Designing a nanobody against Microbacterium NrdH

A lysine near the end of a helix, with leucines and tyrosines for neighbours, marks this site on the glutaredoxin-like protein NrdH from Microbacterium. Every structure and outcome here is a model prediction, and experiments might tell a different story.

Target: MSLPSHLTAPPSGDITVWTKPSCVQCTAVKRRLTEAGVPFTERDLTAEEHESDLEYFRKLGYRSAPITAHGAVAVPGFVPAEIDRIIAAWRAEKDAEVGA

Starting nanobody: QVQLVESGGGLVQAGGSLRLSCAASGYTDSIAMMGWFRQAPGKEREGVAAMELRDDETLYADSVKGRFTISRDKGKNTVYLQMDSLKPEDTATYYCAAVQLDYNGIARFHWGQGTQVTVSS

Numbering is sequential along each chain, not by an antibody scheme. That lysine is target Lys59, which faces the binder's CDR2 loop, while CDR3 lies along target Tyr62 and Ala72 to Ala74. Each round changes binder residues in the template, the best design so far.

1. We begin in CDR2, with phenylalanine in place of Glu52 and tyrosines in place of Thr58 and Leu59. Glu52 grazes target Lys59, Thr58 has no lasting contact, and Leu59 rests on target Leu3, Glu55 and Lys59. Can you tell whether this weakens the binder? Result: Not weaker; predicted to be far stronger, and now our template. The pose shifts, with Phe52 against target Leu7, Tyr56 and Lys59. Tyr59 covers target Met1 to Pro4 and hydrogen-bonds to target Lys59, while Tyr58 brushes Met1. Broader aromatic packing probably helps, though no single change can claim the credit.

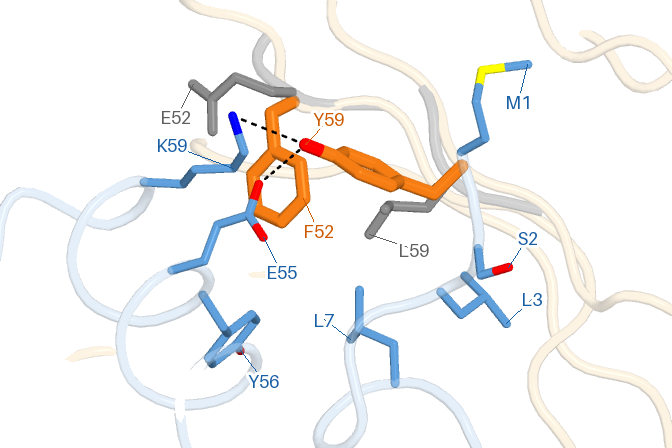
Tyrosine in place of Leu59 and phenylalanine in place of Glu52 (old side chains gray, new orange) near target Leu3, Leu7, Tyr56 and Lys59 (blue), with the old binder laid onto the new pose. Each close-up shows one of several predicted models, with close polar atoms joined by dashes; the text follows the consensus of the predictions, so the two can differ.

2. Take threonine in place of Tyr58 and leucine in place of Tyr59, both by the target's N-terminus, and valine in place of Ile106, which contacts target Val75 and Glu82. Would binding suffer? Result: Yes, predicted binding suffers. Val106 keeps those partners, but Leu59 misses target Ser2, Pro4 and the Lys59 hydrogen bond, a plausible source of the loss.

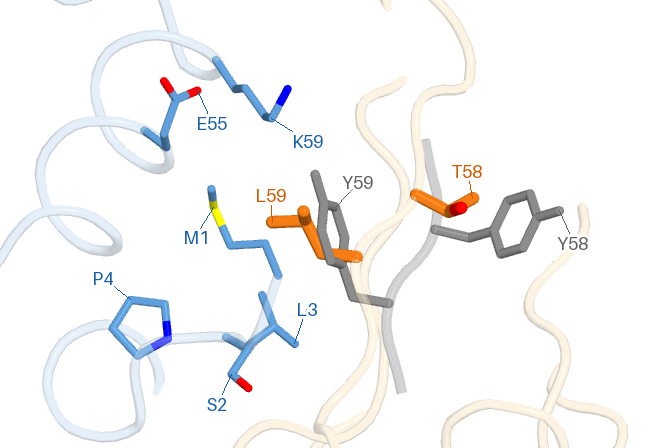
Leucine in place of Tyr59 and threonine in place of Tyr58, near target Met1 to Pro4 and Lys59.

3. Binder Asp55 forms a salt bridge with target Lys59. Would arginine in place of Asp55 make the binder better? Result: Probably not; it is predicted to be far worse. Arginine lies against that lysine and hydrogen-bonds to its backbone, apparently a poor trade for an opposite charge.

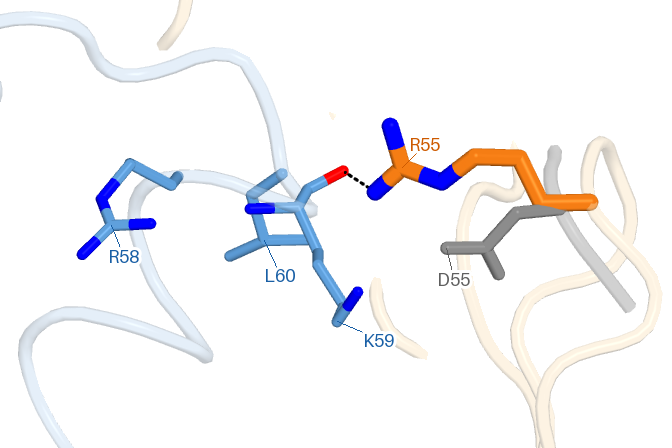
Arginine in place of Asp55, beside target Arg58, Lys59 and Leu60.

4. Consider threonine in place of Phe52, threonine in place of Val99 and asparagine in place of Phe109. Both rings touch target Leu7, and Val99 grazes target Tyr56 and Leu60. Is this a weaker binder? Result: Yes, far weaker in the prediction. Thr52 hardly reaches target Lys59, Thr99 meets target Leu60, and Asn109 bonds to the target's His6 backbone. Stripping the rings from Leu7 may be the cost.

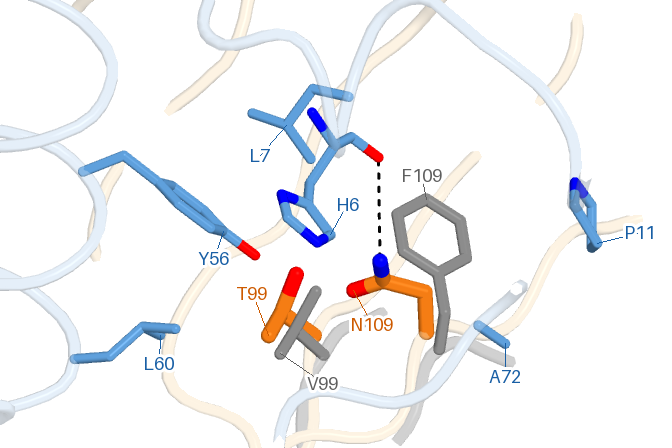
Asparagine in place of Phe109 and threonine in place of Val99, near target His6, Leu7, Leu60 and Ala72.

5. Binder Phe52 spans target Leu7, Tyr56 and Lys59. With leucine in place of Phe52, would binding suffer? Result: Yes, modelled binding suffers greatly. Leucine retains only Lys59, and binder Asp55 loses its salt bridge. Being hydrophobic seems insufficient without the ring's shape.

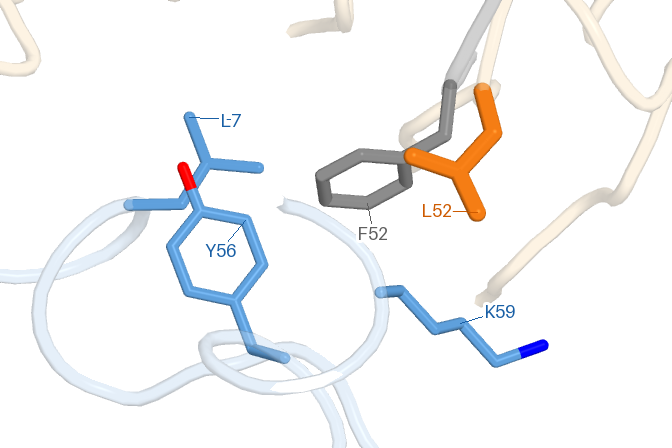
Leucine in place of Phe52, beside target Leu7, Tyr56 and Lys59.

6. Now try glycine in place of Ser30, threonine in place of Tyr58 and arginine in place of Gly105. Ser30, in CDR1, has no steady partner, Tyr58 brushes target Met1, and Gly105 bonds through its backbone to target Tyr62. Would the binder be better? Result: Probably, yes; the prediction improves, and this becomes the template. Arg105 keeps that bond, lies against Tyr62 and hydrogen-bonds to the target's Gly61 backbone. Gly30 and Thr58 add no contacts, so arginine is the likeliest contributor, though it is not tested alone.

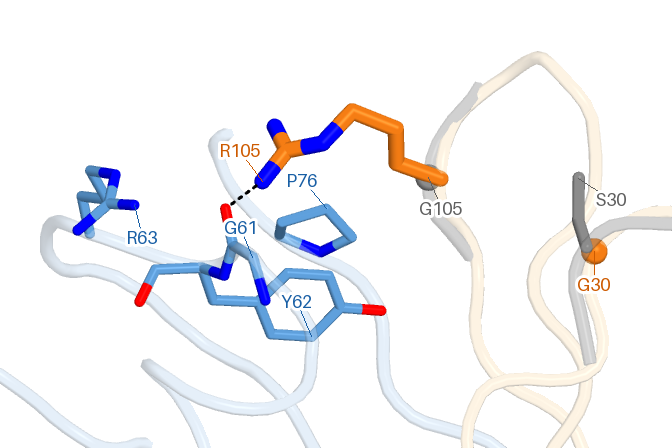
Arginine in place of Gly105 and glycine in place of Ser30, with target Gly61 and Tyr62.

7. Next come arginine in place of Phe52, lysine in place of Arg54 and serine in place of Ala107. Phe52 occupies the target's Leu7 patch, Arg54 has no lasting contact, and Ala107 bonds through its backbone to target Tyr62 and Ala74. Might this be a weaker binder? Result: Yes, it is predicted to be weaker. Ser107 adds a hydrogen bond to Tyr62 and Lys54 stays free, but Arg52 loses target Leu7 and Tyr56 and approaches target Lys59, where like charges presumably repel.

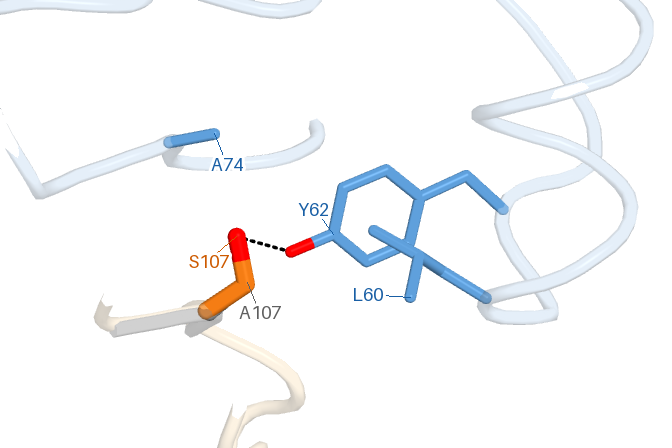
Serine in place of Ala107, near target Leu60, Tyr62 and Ala74.

8. Suppose we put tryptophan in place of Phe52, on the target's Leu7 patch, and asparagines in place of Arg105 and Ala107, both bonded to target Tyr62. Would binding suffer? Result: Yes, computed binding falls sharply. Trp52 exchanges target Leu7 for Leu60, Asn105 keeps only its backbone bond, and Asn107 gains contacts with target Leu60, Tyr62 and Ala74. Lost packing or added bulk could be responsible.

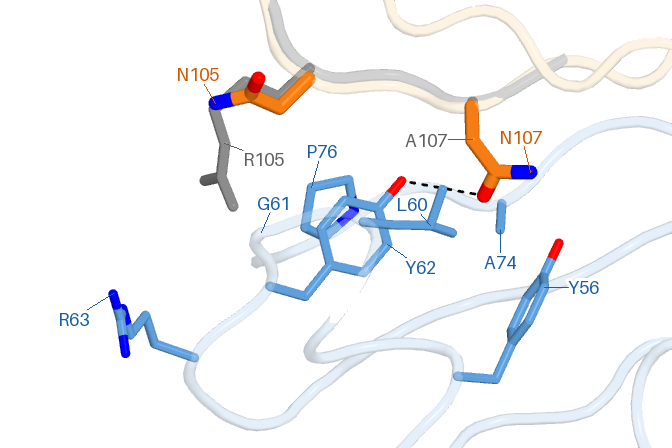
Asparagines in place of Ala107 and Arg105, near target Leu60, Gly61, Tyr62 and Ala74.

9. Would threonine in place of Phe52 alone, removing the ring from target Leu7, Tyr56 and Lys59, make the binder better? Result: Probably not; it looks far worse in the model. Threonine touches only Lys59 and seems too short to bridge the patch.

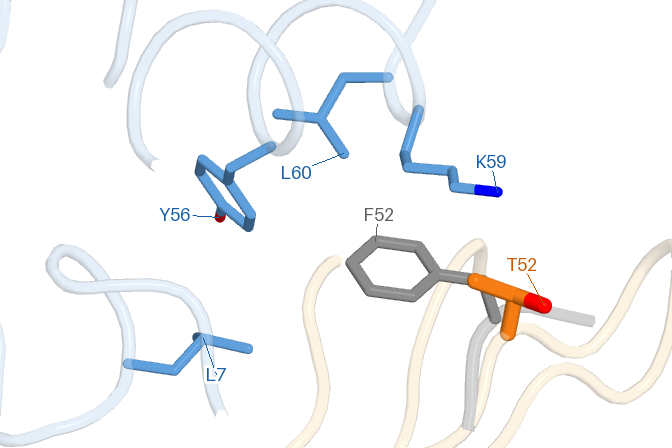
Threonine in place of Phe52, beside target Leu7, Tyr56 and Lys59.

10. Take asparagine in place of Phe52, methionine in place of Leu101 and valine in place of Arg108. Phe52 covers its usual patch, Leu101 contacts target Tyr62, and Arg108 skims target Ala72, Val73 and Glu82. Would you call this weaker? Result: Yes, predicted to be much weaker. Met101 adds target Leu60, Val108 stays peripheral, and Asn52 merely grazes target Lys59. The missing ring is again the main suspect.

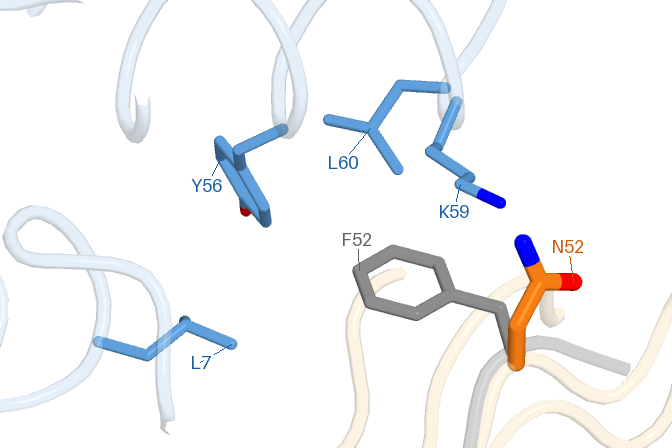
Asparagine in place of Phe52, beside target Leu7, Tyr56 and Lys59.

11. Consider lysine in place of the unengaged Arg54, valine in place of Thr58, which brushes target Met1, and lysine in place of Phe109, which rests on target Pro11 and Ala72. Would binding suffer? Result: Yes, it is expected to. Lys54 and Val58 find no steady partners. Lys109 bonds to the target's His6 backbone but leaves Pro11, and the binder's framework loses contacts along target Thr8 to Pro10. A charge may suit this largely nonpolar stretch poorly.

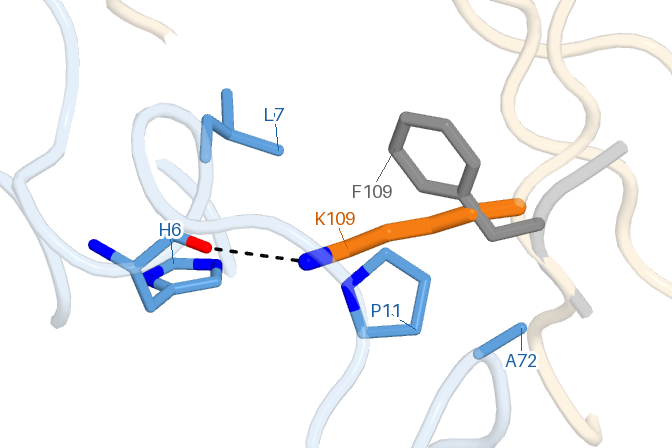
Lysine in place of Phe109, near target His6, Leu7, Pro11 and Ala72.

12. Try threonine in place of Phe52, on the target's Leu7 patch, serine in place of Asn104, which skims target Pro76, and threonine in place of Ile106, against target Glu82. Would that be better? Result: Probably not; the prediction is worse. Thr52 and Ser104 make only glancing contacts, while Thr106 hydrogen-bonds to Glu82. The loss is milder than in round 9, so the CDR3 changes may partly compensate.

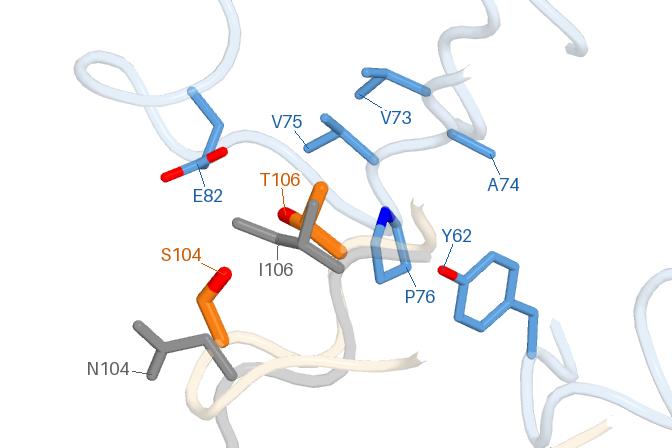
Threonine in place of Ile106 and serine in place of Asn104, near target Pro76 and Glu82.

13. Binder Ala107 holds target Tyr62 and Ala74 through its backbone. Can you tell whether valine in place of Ala107 weakens the binder? Result: Yes, it is modelled as far weaker. Valine keeps those bonds and adds packing against both residues, so the contacts do not explain the drop. Its branched side chain may crowd a tight space.

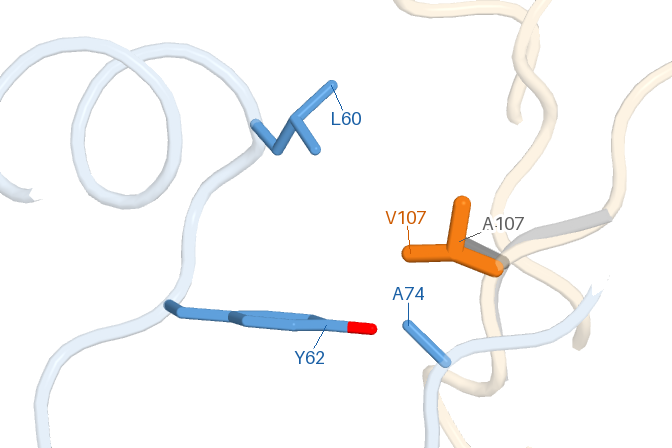
Valine in place of Ala107, near target Leu60, Tyr62 and Ala74.

14. With only serine in place of Ala107, at that same spot by target Tyr62 and Ala74, would binding suffer? Result: No, predicted binding actually improves, and this becomes the template. Serine preserves the backbone bonds and adds its own hydrogen bond to Tyr62, while binder Arg108 settles against target Val73. A hydroxyl with little bulk seems to fit, a benefit probably masked in round 7.

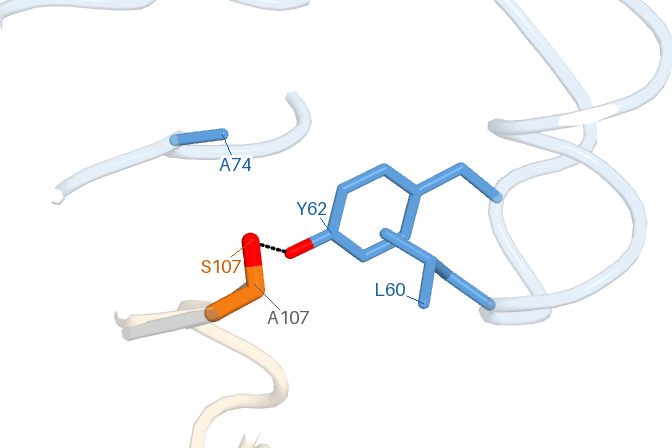
Serine in place of Ala107, beside target Leu60, Tyr62 and Ala74.

15. Binder Arg108 now leans on target Val73. Would isoleucine in place of Arg108 make the binder better? Result: Probably not; predicted binding is about the same, and the template stays. Isoleucine only skims target Ala72 and Val73, suggesting that this side chain contributes little.

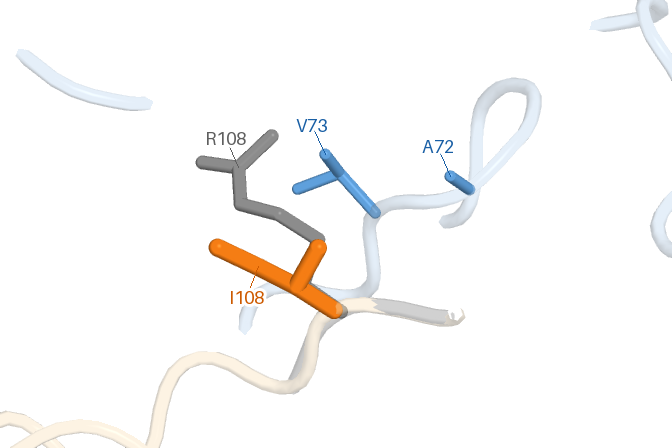
Isoleucine in place of Arg108, beside target Ala72 and Val73.

16. Binder Tyr59 covers target Met1 to Pro4 and Lys59. Does aspartate in place of Tyr59 give a weaker binder? Result: Yes, weaker by prediction. Aspartate forms a salt bridge with the lysine but abandons the target's N-terminus. Another charge pair apparently cannot replace that broad packing.

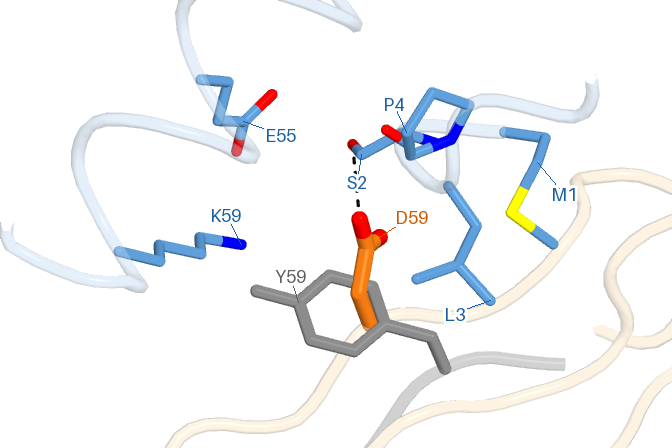
Aspartate in place of Tyr59, near target Met1 to Pro4 and Lys59.

17. Tyrosine in place of Phe52 adds a hydroxyl to the ring touching target Leu7, Tyr56 and Lys59. Would binding suffer? Result: Yes, modelled binding suffers. Tyr52 retains only Lys59, perhaps because accommodating a polar tip moves the ring off the nonpolar patch.

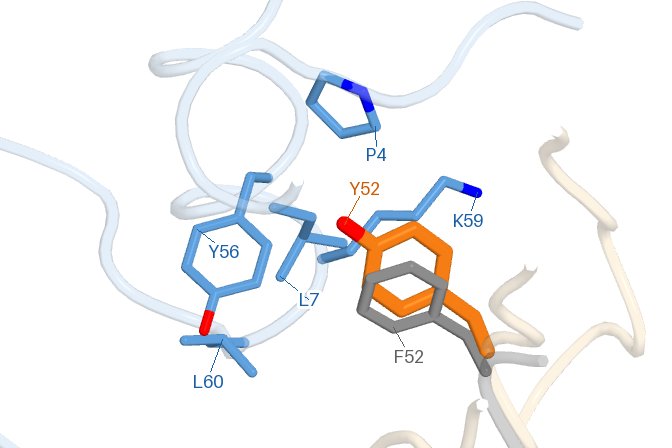
Tyrosine in place of Phe52, near target Pro4, Leu7, Tyr56 and Lys59.

18. Binder Phe109 contacts target Leu7, Pro11 and Ala72. Would leucine in place of Phe109 make the binder better? Result: Probably not; it is predicted to be worse. Leucine keeps Pro11 and Ala72, but both it and binder Phe52 lose Leu7, suggesting that the ring's reach matters.

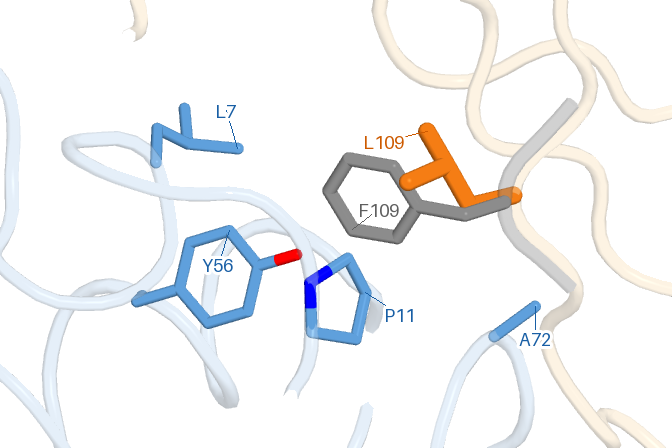
Leucine in place of Phe109, near target Leu7, Pro11 and Ala72.

The best design overall comes from round 14. It differs from the start by Gly30, Phe52, Tyr59, Arg105 and Ser107, and is predicted to bind far better, with a confidently modelled interface.

Final nanobody: QVQLVESGGGLVQAGGSLRLSCAASGYTDGIAMMGWFRQAPGKEREGVAAMFLRDDETYYADSVKGRFTISRDKGKNTVYLQMDSLKPEDTATYYCAAVQLDYNRISRFHWGQGTQVTVSS

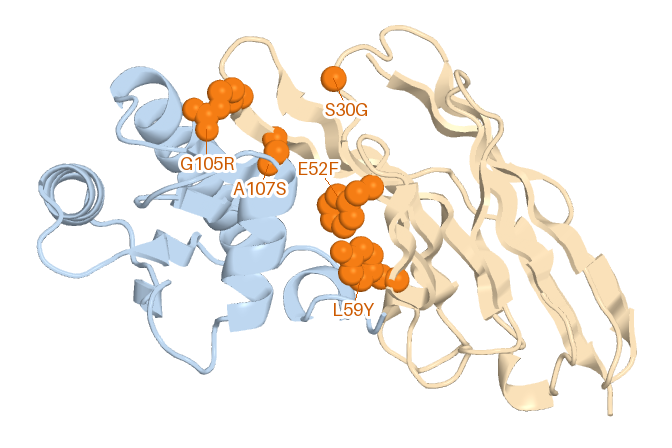
The whole final complex, with the target pale blue, the binder pale orange and side chains that differ from the start as orange spheres.

So what does this target want? The predictions favor aromatic rings around its N-terminal stretch: binder Phe52 bridging target Leu7, Tyr56 and Lys59, binder Tyr59 along target Met1 to Pro4, and binder Phe109 across target Leu7, Pro11 and Ala72. They also favor negative charge beside target Lys59, supplied by binder Asp55 and Glu57. In CDR3, where backbone bonds hold target Tyr62, Ala72 and Ala74, they prefer a small hydrogen-bonding serine at 107 and probably arginine at 105, while 108 appears tolerant.

The same predictions argue against replacing binder Phe52, even with tyrosine, removing the rings at binder positions 59 or 109, putting positive charge at 55, or placing a branched side chain at 107. In these models, a new polar contact does not make up for lost aromatic packing.